# Fitting a nanobody to a Helicobacter HMA2 domain-containing protein

Arginine and lysine are awkward residues to bury, because their charges need partners once water is displaced. This site on an HMA2 domain-containing protein from Helicobacter displays both on its strands, beside loops bearing exposed leucine and isoleucine. A binder has to accommodate charged and greasy surfaces together.

The structures and binding effects here are all computed predictions and may be mistaken.

Target: MKQITKEDIKNYKITSDDLRFISKYFSIIHHSKGRIRLRVSLSLKGAISDSQINIDSILETIKSIPAILEFKFNKLIGSITILYDNNILHSNFWDEWINGENLEKIADIINEFKKEI

Starting nanobody: QVQLQESGGGLVQAGGSLRLSCAASGSSISNINVGWYRQAPGKQRELVAHSLNKGKTDYADSVKGRFTISRDNAKNTVYLQMNSLKPEDTAVYYCNAELYRDGGEIYLYWGQGTQVTVSS

Co-folded model of the target and the binder:
């Protein structure tokens, strides 16, 4: 059984290519301050197997961000609900990421949070 | 309260087509996310296709290019057009509605299902 450790998270550098991949296969269902709901494309599993993207490392890195208060995946309907502290992580972080905008800035923000682990 | 009723299932030979219908009541489908799921014997229920309230659609890889989800808002009905059917498409097909509220609640509504059997 593979486990992702704190050291694995610290060593994994999120890139803009990682974020662009995510933006192609995740879409916003609903977004209010402090709460975002994403739909995971049904094509994601096939796309991961055809790519070099380490989806597990990306997801565990996101979950490790201090501003992330809750991360729930509903496997049946393919949705993710994320509760976050909008005072620490502004809502446009998600909007820009999922729209494929400013991905180098978004990656820098995520990688800076990893240094606090 | 959303109520969903599926119809249009049946027995069909491989390569054939069926159109499933899901009549909704209690809420307009124009304001909700809808989808089709299927459950084969001995397997877990899986998402086949979904349509978001703004019209964006997505499909499981196994049905992409063969199945089409659509809506008729005037009839408050969701459809699944299934073409080029294969024996592995045999399952009970369920219509689903998803309501998301600002308070964080997710409400899932299911129909009773309609059997699709594809013979070789």
């Amino acid at each position: 059984m593979k486990q992702i450790t704190k050291e694995d998270i610290k060593n994994y550098k999120i890139t803009s290519d990682d974020l662009r991949f995510i933006s192609k296969y995740f879409s916003i269902i609903h977004h209010s301050k402090g709460r975002i709901r994403l739909r995971v494309s049904l094509s994601l599993k096939g796309a991961i197997s055809d790519s070099q993207i380490n989806i597990d490392s990306i997801l565990e890195t996101i979950k490790s961000i201090p501003a992330i208060l809750e991360f729930k995946f509903n496997k049946l309907i393919g949705s993710i609900t994320i509760l976050y502290d909008n005072n620490i992580l502004h809502s446009n972080f998600w909007d820009e990421w999922i729209n494929g905008e400013n991905l180098e800035k978004i990656a820098d923000i995520i990688n800076e949070f990893k240094k606090e682990i | 309260q959303v109520q969903l009723q599926e119809s249009g299932g049946g027995l069909v030979q491989a390569g054939g087509s069926l159109r499933l219908s899901c009549a909704a009541s209690g809420s307009s489908i124009s304001n909700i996310n809808v989808g089709w799921y299927r459950q084969a014997p001995g397997k877990q229920r899986e998402l086949v296709a979904h349509s978001l309230n703004k019209g964006k659609t997505d499909y499981a890889d196994s049905v992409k290019g063969r199945f089409t989800i659509s809506r008729d808002n005037a009839k408050n009905t969701v459809y699944l057009q299934m073409n080029s059917l294969k024996p592995e498409d045999t399952a009970v097909y369920y219509c689903n509605a998803e309501l998301y509220r600002d308070g964080g609640e997710i409400y899932l509504y299911w129909g009773q299902g309609t059997q699709v059997t594809v013979s070789s």

Numbering is sequential along each chain, with no antibody scheme applied. Every mutation is in the binder, and each trial is built on and compared with the current lead, the best design so far.

The starting nanobody covers target Leu42 with framework Leu47, and target Leu76 with framework Tyr37 and Trp110. Its CDR2 and CDR3 loops reach the target's arginines.

## Trial 1: p.His50Asp + p.Tyr59Phe

In CDR2, His50 rests against target Arg39, and Tyr59 grazes target Leu42. The variant probably binds worse, by prediction, and is dropped. It cannot be placed reliably on the target. An aspartate near an arginine looks attractive, but may not replace the histidine ring's packing; either mutation could be responsible.

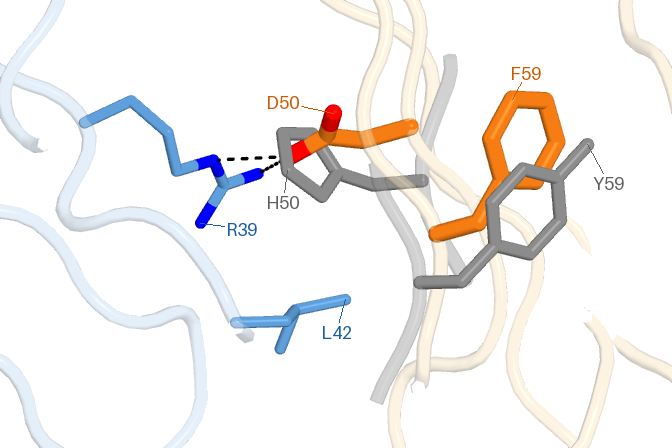
p.His50Asp + p.Tyr59Phe beside target Arg39 and Leu42, with old side chains gray, new ones orange and target residues blue. The close-ups each come from a single predicted structure, whose polar contacts are dashed; the discussion ignores those that don't recur across predictions.

## Trial 2: p.Asp58Gly + p.Gly104Ser

CDR2 Asp58 lies against target Ser41 and Leu42, hydrogen-bonding to the serine and the leucine's backbone. In CDR3, the Gly104 backbone bonds to target Arg37. The predicted verdict is reduced binding, so the lead stays. No dependable binding mode emerges. Glycine lacks the carboxylate for those bonds, a plausible cause, though the serine may contribute.

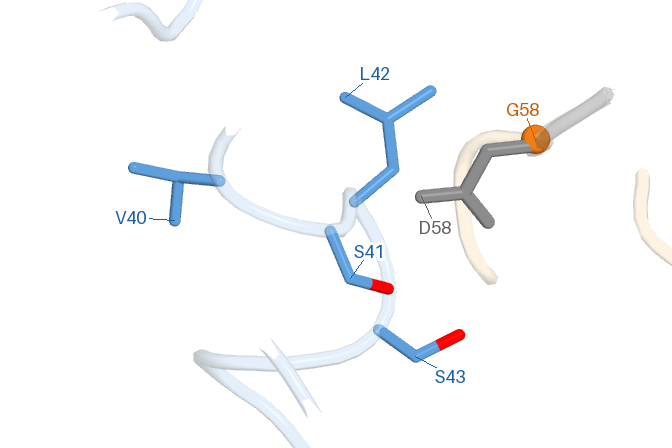
p.Asp58Gly, overlaid on the earlier pose, near target Ser41, Leu42 and Ser43.

## Trial 3: p.Gly104Pro

Gly104, with its backbone bond to target Arg37, now changes alone. Versus the current lead, this variant is predicted to be the stronger binder, and it takes over. Proline keeps the bond, and binder Lys56 gains one to target Ser27. The ring probably restricts CDR3 to a useful shape, reducing the flexibility lost on binding.

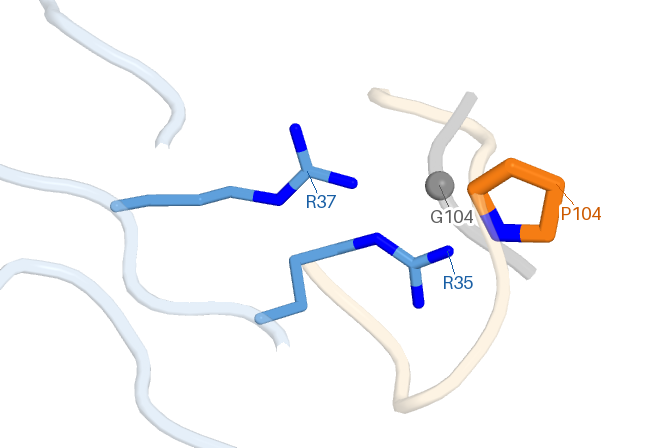
p.Gly104Pro near target Arg35 and Arg37.

## Trial 4: p.Ile106Pro

Ile106 in CDR3 leans on target Arg37. With proline here, engagement is expected to be impaired, and the mutation is set aside. Pro106 only skims target Arg37 and Ile77, and binder Lys56 loses its bond to target Ser27. In this version of the loop, proline seems to surrender isoleucine's packing without finding a replacement.

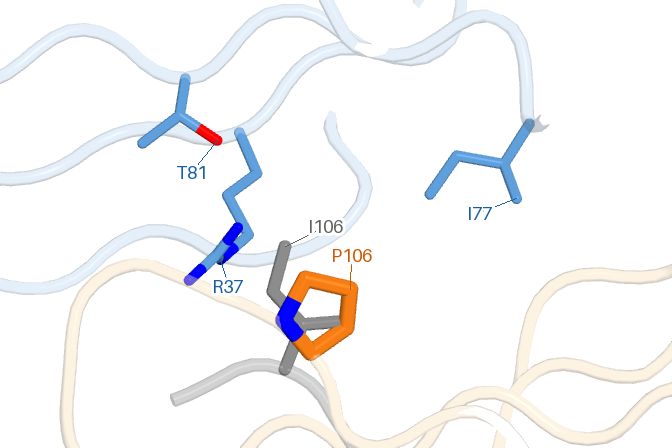
p.Ile106Pro among target Arg37, Ile77 and Thr81.

## Trial 5: p.Gly103Phe

The backbone of CDR3 Gly103 hydrogen-bonds to target Arg35 and Arg37. The mutant should, by prediction, bind about as well as the current lead, which is retained. Phe103 spreads over both arginines and target Thr81, Ile82 and Leu83, while binder Glu105 gains a backbone bond to Arg37. However, the backbone bonds from binder positions 102 and 103 disappear, among other contacts. New packing apparently just offsets the losses.

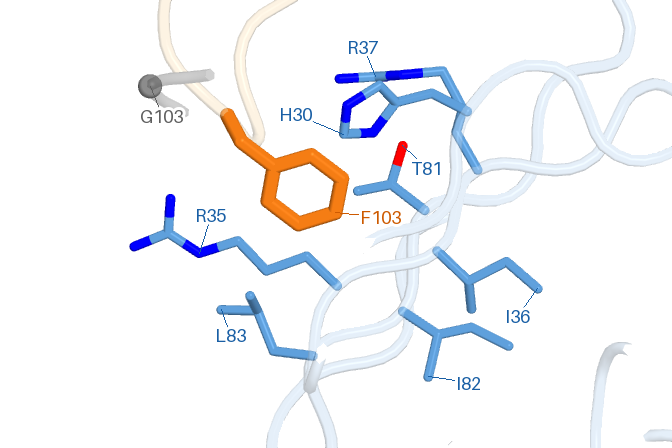
p.Gly103Phe, with the old binder overlaid on the new pose, near target Arg35, Arg37, Thr81, Ile82 and Leu83.

## Trial 6: p.Glu98Tyr

Glu98 in CDR3 forms a salt bridge with target Arg39. The tyrosine variant is predicted to bind far worse and is discarded. Its position on the target becomes uncertain. Tyrosine removes a countercharge from a basic surface and adds a bulky ring, and either effect could explain the loss.

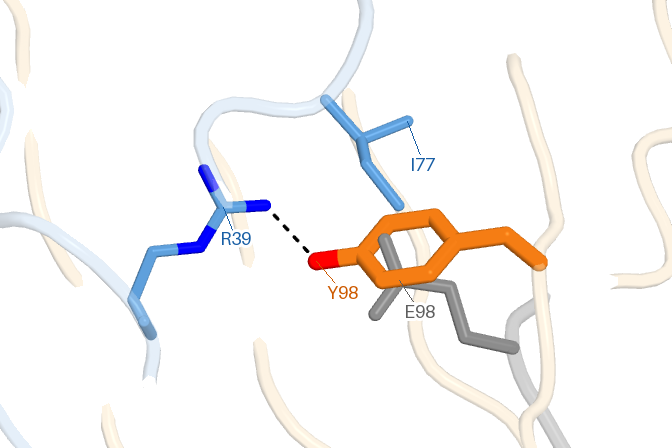
p.Glu98Tyr near target Arg39 and Ile77.

## Trial 7: p.Asp58Ile + p.Asp102Thr

Asp58 holds the target's Ser41–Leu42 loop. CDR3 Asp102 touches target Ser32 and bonds through its backbone to target Arg35. The computed verdict is greatly reduced binding, and the lead stands. No convincing complex forms in the model. Removing both negative charges probably suits this basic face poorly, but their contributions cannot be separated here.

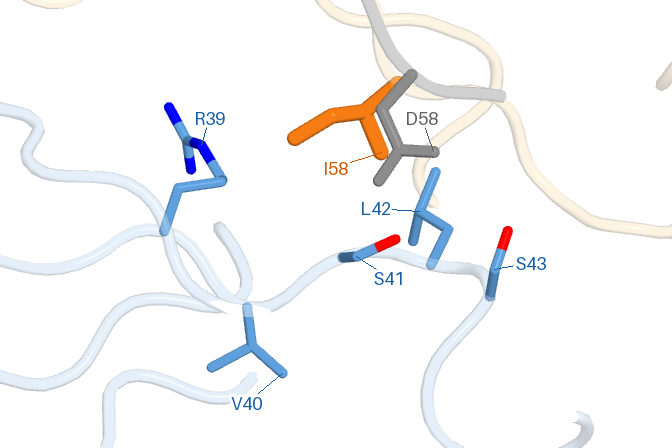
p.Asp58Ile, overlaid on the earlier pose, near target Arg39, Ser41 and Leu42.

## Trial 8: p.Leu52Asp + p.Glu105Asp + p.Ile106Pro

CDR2 Leu52 brushes target Ser27, Ile28 and Arg39. In CDR3, Glu105 grazes target Arg37, and Ile106 rests on it. This variant is predicted to be the stronger binder and becomes the current lead, with all three mutations.

Asp105 forms a salt bridge with target Lys72, Pro106 settles against target Ile77, and Asp52 makes no lasting contact. Some contacts go, including binder Asp102's backbone bond to target Arg35. Since p.Ile106Pro was unfavorable alone, context evidently matters. The shorter acid and the proline may seat the loop together, though no single mutation can be credited.

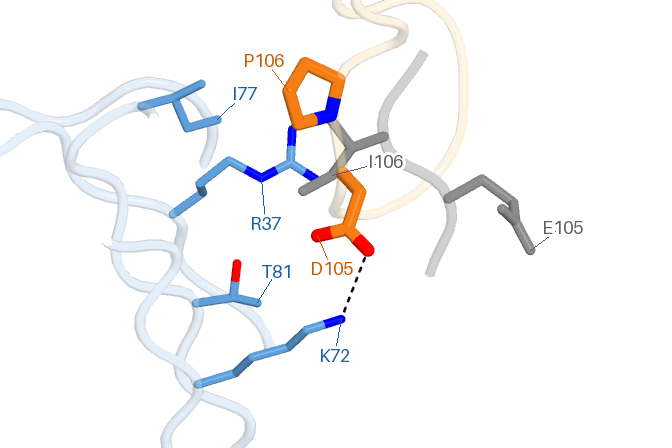
p.Ile106Pro + p.Glu105Asp near target Arg37, Lys72 and Ile77.

## Trial 9: p.Tyr100Arg

CDR3 Tyr100 lies across target Ile29 and Arg37. With arginine here, modelled engagement is impaired, so tyrosine stays. Arg100 turns to target His30 and hydrogen-bonds to it, while binder Gly103 loses its backbone bond to target Arg37. A positive side chain is probably a poor substitute for a ring covering an isoleucine beside an arginine.

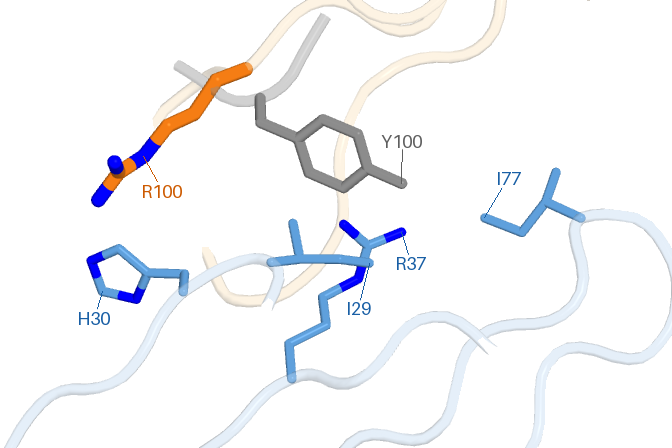
p.Tyr100Arg near target Ile29, His30 and Arg37.

## Trial 10: p.Ile32Leu + p.Asn33Gly

Neither of these CDR1 residues contacts the target consistently. The mutant is expected to bind far more tightly than the current lead, and replaces it.

Leu32 and Gly33 also stay off the target, but CDR3 shifts its contacts. Binder Asp102 now meets target His30 and hydrogen-bonds to target Ser32, and binder Glu98 touches target Ile29. Binder Tyr100 leaves target Arg37, and framework Lys64 releases target Ser43. The effect looks indirect: CDR1 may give CDR3 room to settle differently, although the contacts reveal neither how nor which mutation matters.

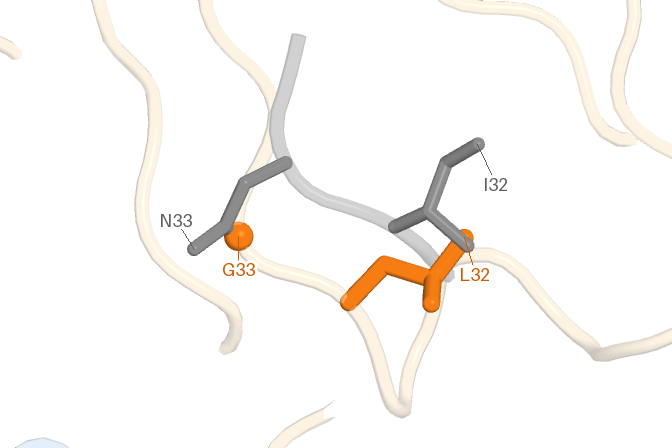
p.Asn33Gly + p.Ile32Leu, with no target residue close enough to be drawn.

## Trial 11: p.Glu98Gly + p.Asp102Gly + p.Gly103Ile

Glu98 now touches target Ile29. Asp102 bonds to target His30 and Ser32 and forms a salt bridge with target Arg35, while the Gly103 backbone bonds to target Arg35 and Arg37. The variant is predicted to bind far worse and is dropped. It finds no well-defined placement. Lost acids and a branched side chain in the loop are all plausible causes.

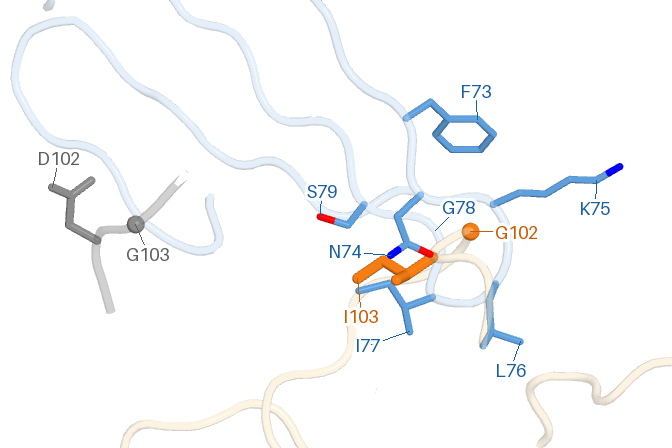
p.Gly103Ile + p.Asp102Gly, overlaid on the earlier pose, with target Asn74, Leu76 and Ile77.

## Trial 12: p.Pro106Asp

Pro106 sits against target Arg37 and Ile77. The predicted verdict is reduced binding, and proline is kept. Asp106 and binder Glu98 both gain salt bridges to target Arg37. But the Ile77 contact goes, as do the backbone bonds from binder Gly103 and Pro104 to Arg37, and from Pro104 to target Lys72. Extra charge pairing apparently cannot repay the disturbance to the loop.

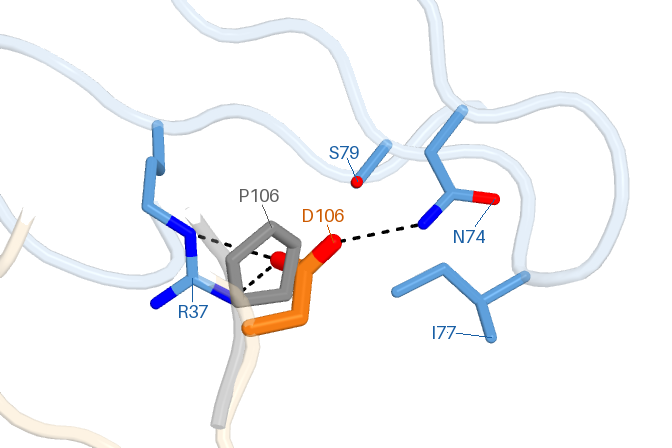
p.Pro106Asp near target Arg37, Asn74 and Ile77.

## Trial 13: p.Asp58Asn + p.Asp102Asn

In the current lead, Asp58 pairs with target Arg39 as well as holding Ser41 and Leu42, and Asp102 pairs with target Arg35. The double amide is predicted to be much the weaker binder and is rejected. The model cannot settle on a complex. Asparagine preserves size and some hydrogen bonding, which points to charge at one or both positions.

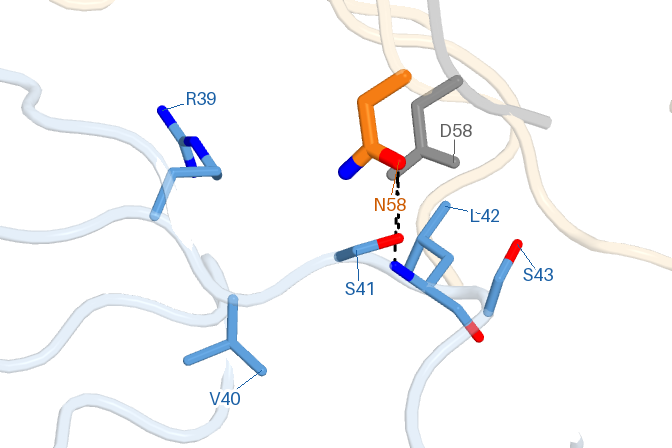
p.Asp58Asn near target Arg39, Ser41 and Leu42.

## Trial 14: p.Asp58Leu + p.Asp102Leu + p.Pro104Tyr

Both aspartates bridge to target arginines, and the Pro104 backbone bonds to target Arg37 and Lys72. With these substitutions, engagement is expected to be severely impaired, and the lead is unchanged. No trustworthy arrangement results. Leucines cannot satisfy the charged partners, and tyrosine lifts proline's restraint, so several losses may combine.

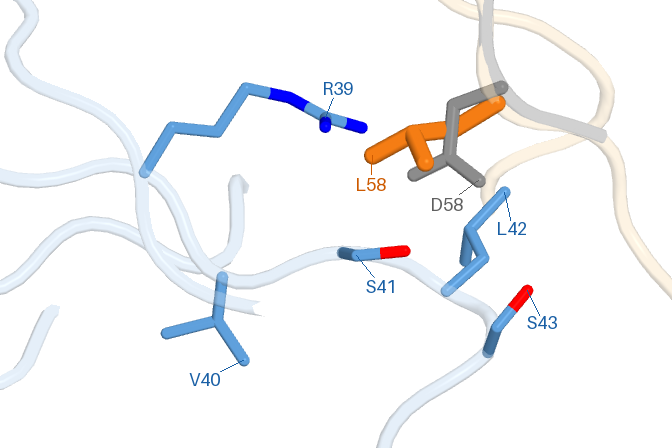
p.Asp58Leu, overlaid on the earlier pose, near target Arg39, Ser41 and Leu42.

## Trial 15: p.Asp102Arg

Asp102 ties together target His30, Ser32 and Arg35. The mutant should bind far less tightly, by prediction, and is not kept. Arg102 has no stable target contact. Binder Lys64 regains target Ser43, but binder Asp58 loses its salt bridge and Gly103 its bond to target Arg37. Losing the acid, perhaps compounded by repulsion from Arg35, seems to unsettle the wider interface.

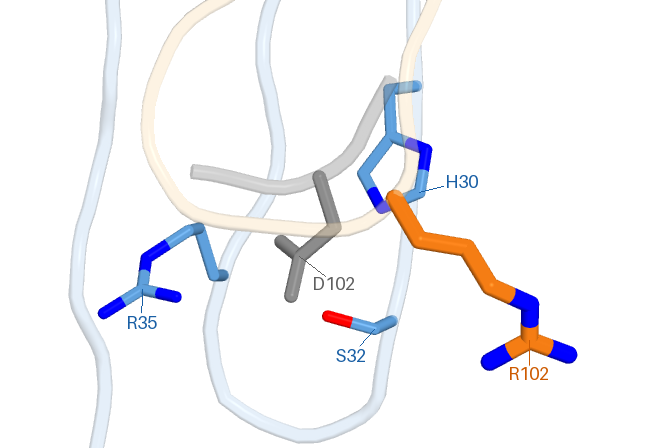
p.Asp102Arg near target His30, Ser32 and Arg35.

## Trial 16: p.Asp102Arg + p.Pro106Val

Asp102 engages the target's His30, Ser32 and Arg35, while Pro106 contacts its Arg37 and Ile77. This variant also binds far worse in the prediction and is discarded. Arg102 is again disengaged, and Val106 keeps only Arg37. Binder Pro104 and Asp105 both release target Lys72. The arginine alone was enough for a large loss, so valine's own cost is unclear.

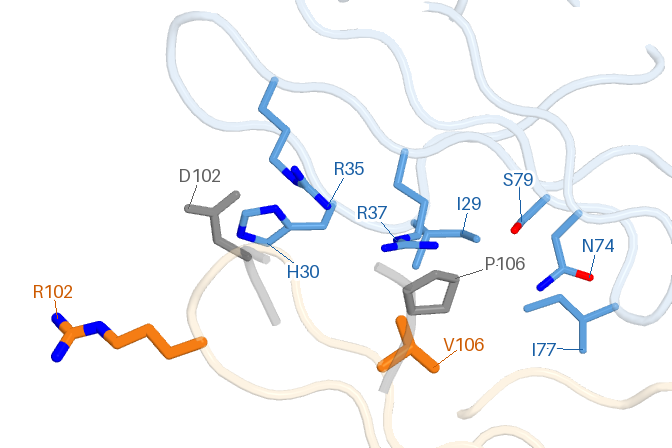
p.Pro106Val + p.Asp102Arg near target His30, Arg35, Arg37 and Ile77.

## Trial 17: p.Asp102Asn

Here Asp102, the partner of target His30, Ser32 and Arg35, loses its charge with little change in shape. The computed verdict is greatly reduced binding, so aspartate stays. Asn102 merely grazes Arg35. Binder Glu98 takes over the salt bridge to target Arg39 from Asp58, and new framework hydrogen bonds do not compensate. With amide and arginine both unfavorable, the carboxylate itself is probably what this pocket needs.

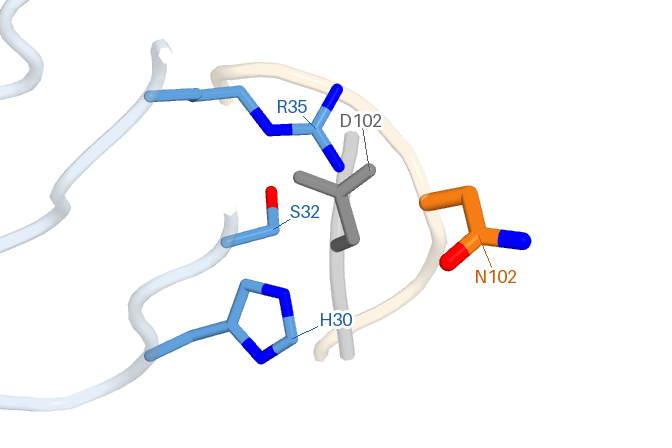
p.Asp102Asn near target His30, Ser32 and Arg35.

## Trial 18: p.Asp58Thr + p.Asp105Asn

Asp58 binds target Arg39, Ser41 and Leu42, and Asp105 pairs with target Lys72. Versus the current lead, the variant is predicted to be a far weaker binder and is dropped. Its docking is unresolved. Both replacements are polar but neutral, again suggesting that charge matters, without showing which position matters more.

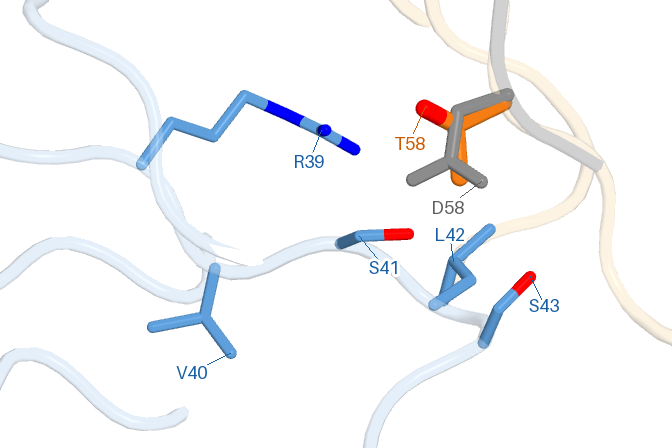
p.Asp58Thr, overlaid on the earlier pose, near target Arg39, Ser41 and Leu42.

## The resulting design

The best design overall comes from trial 10 and carries p.Ile32Leu + p.Asn33Gly + p.Leu52Asp + p.Gly104Pro + p.Glu105Asp + p.Ile106Pro. It is predicted to bind far better than the starting nanobody, and its interface is modelled with confidence.

Final sequence: QVQLQESGGGLVQAGGSLRLSCAASGSSISNLGVGWYRQAPGKQRELVAHSDNKGKTDYADSVKGRFTISRDNAKNTVYLQMNSLKPEDTAVYYCNAELYRDGPDPYLYWGQGTQVTVSS

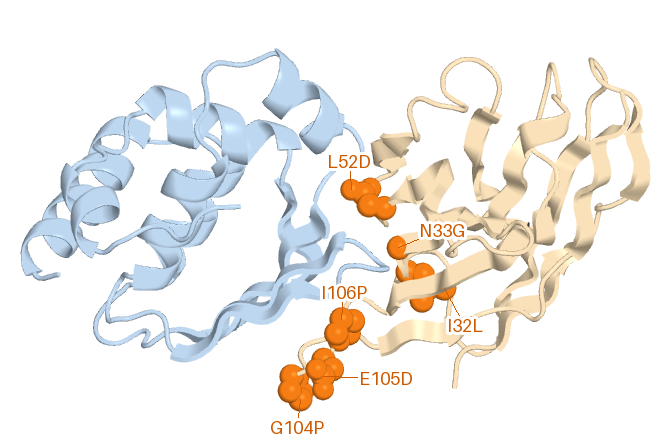
The whole final complex, with the target pale blue, the binder pale orange and side chains that differ from the start as orange spheres.

## What this target wants from a binder

The predictions favor well-placed acids. The clearest case is binder Asp102, facing target His30, Ser32 and Arg35. Binder Asp58 serves target Arg39 and the Ser41–Leu42 loop; every variant lacking it fares worse, although it is never changed alone. Binder Asp105, paired with target Lys72, is likewise supported only in combination.

They also favor a CDR3 that presents its backbone to target Arg35, Arg37 and Lys72, using Gly103 and Pro104. Phenylalanine at 103 is tolerated in an earlier lead without net gain. Pro106 suits target Ile77 in the company of Asp52 and Asp105, and the CDR1 pair Leu32 and Gly33 appears to help from outside the interface.

Around these, the modelled binder covers target Ile29 with Tyr100 and Glu98, Ile77 with Leu108, and Arg39 with His50. Its framework supplies Leu47 for target Leu42, and Tyr37 and Trp110 for target Leu76, though these go untested.

The predictions argue against neutralizing the interface aspartates, placing arginine at binder position 100 or 102, putting tyrosine at 98, or adding a salt bridge at the expense of the loop's backbone hydrogen bonds.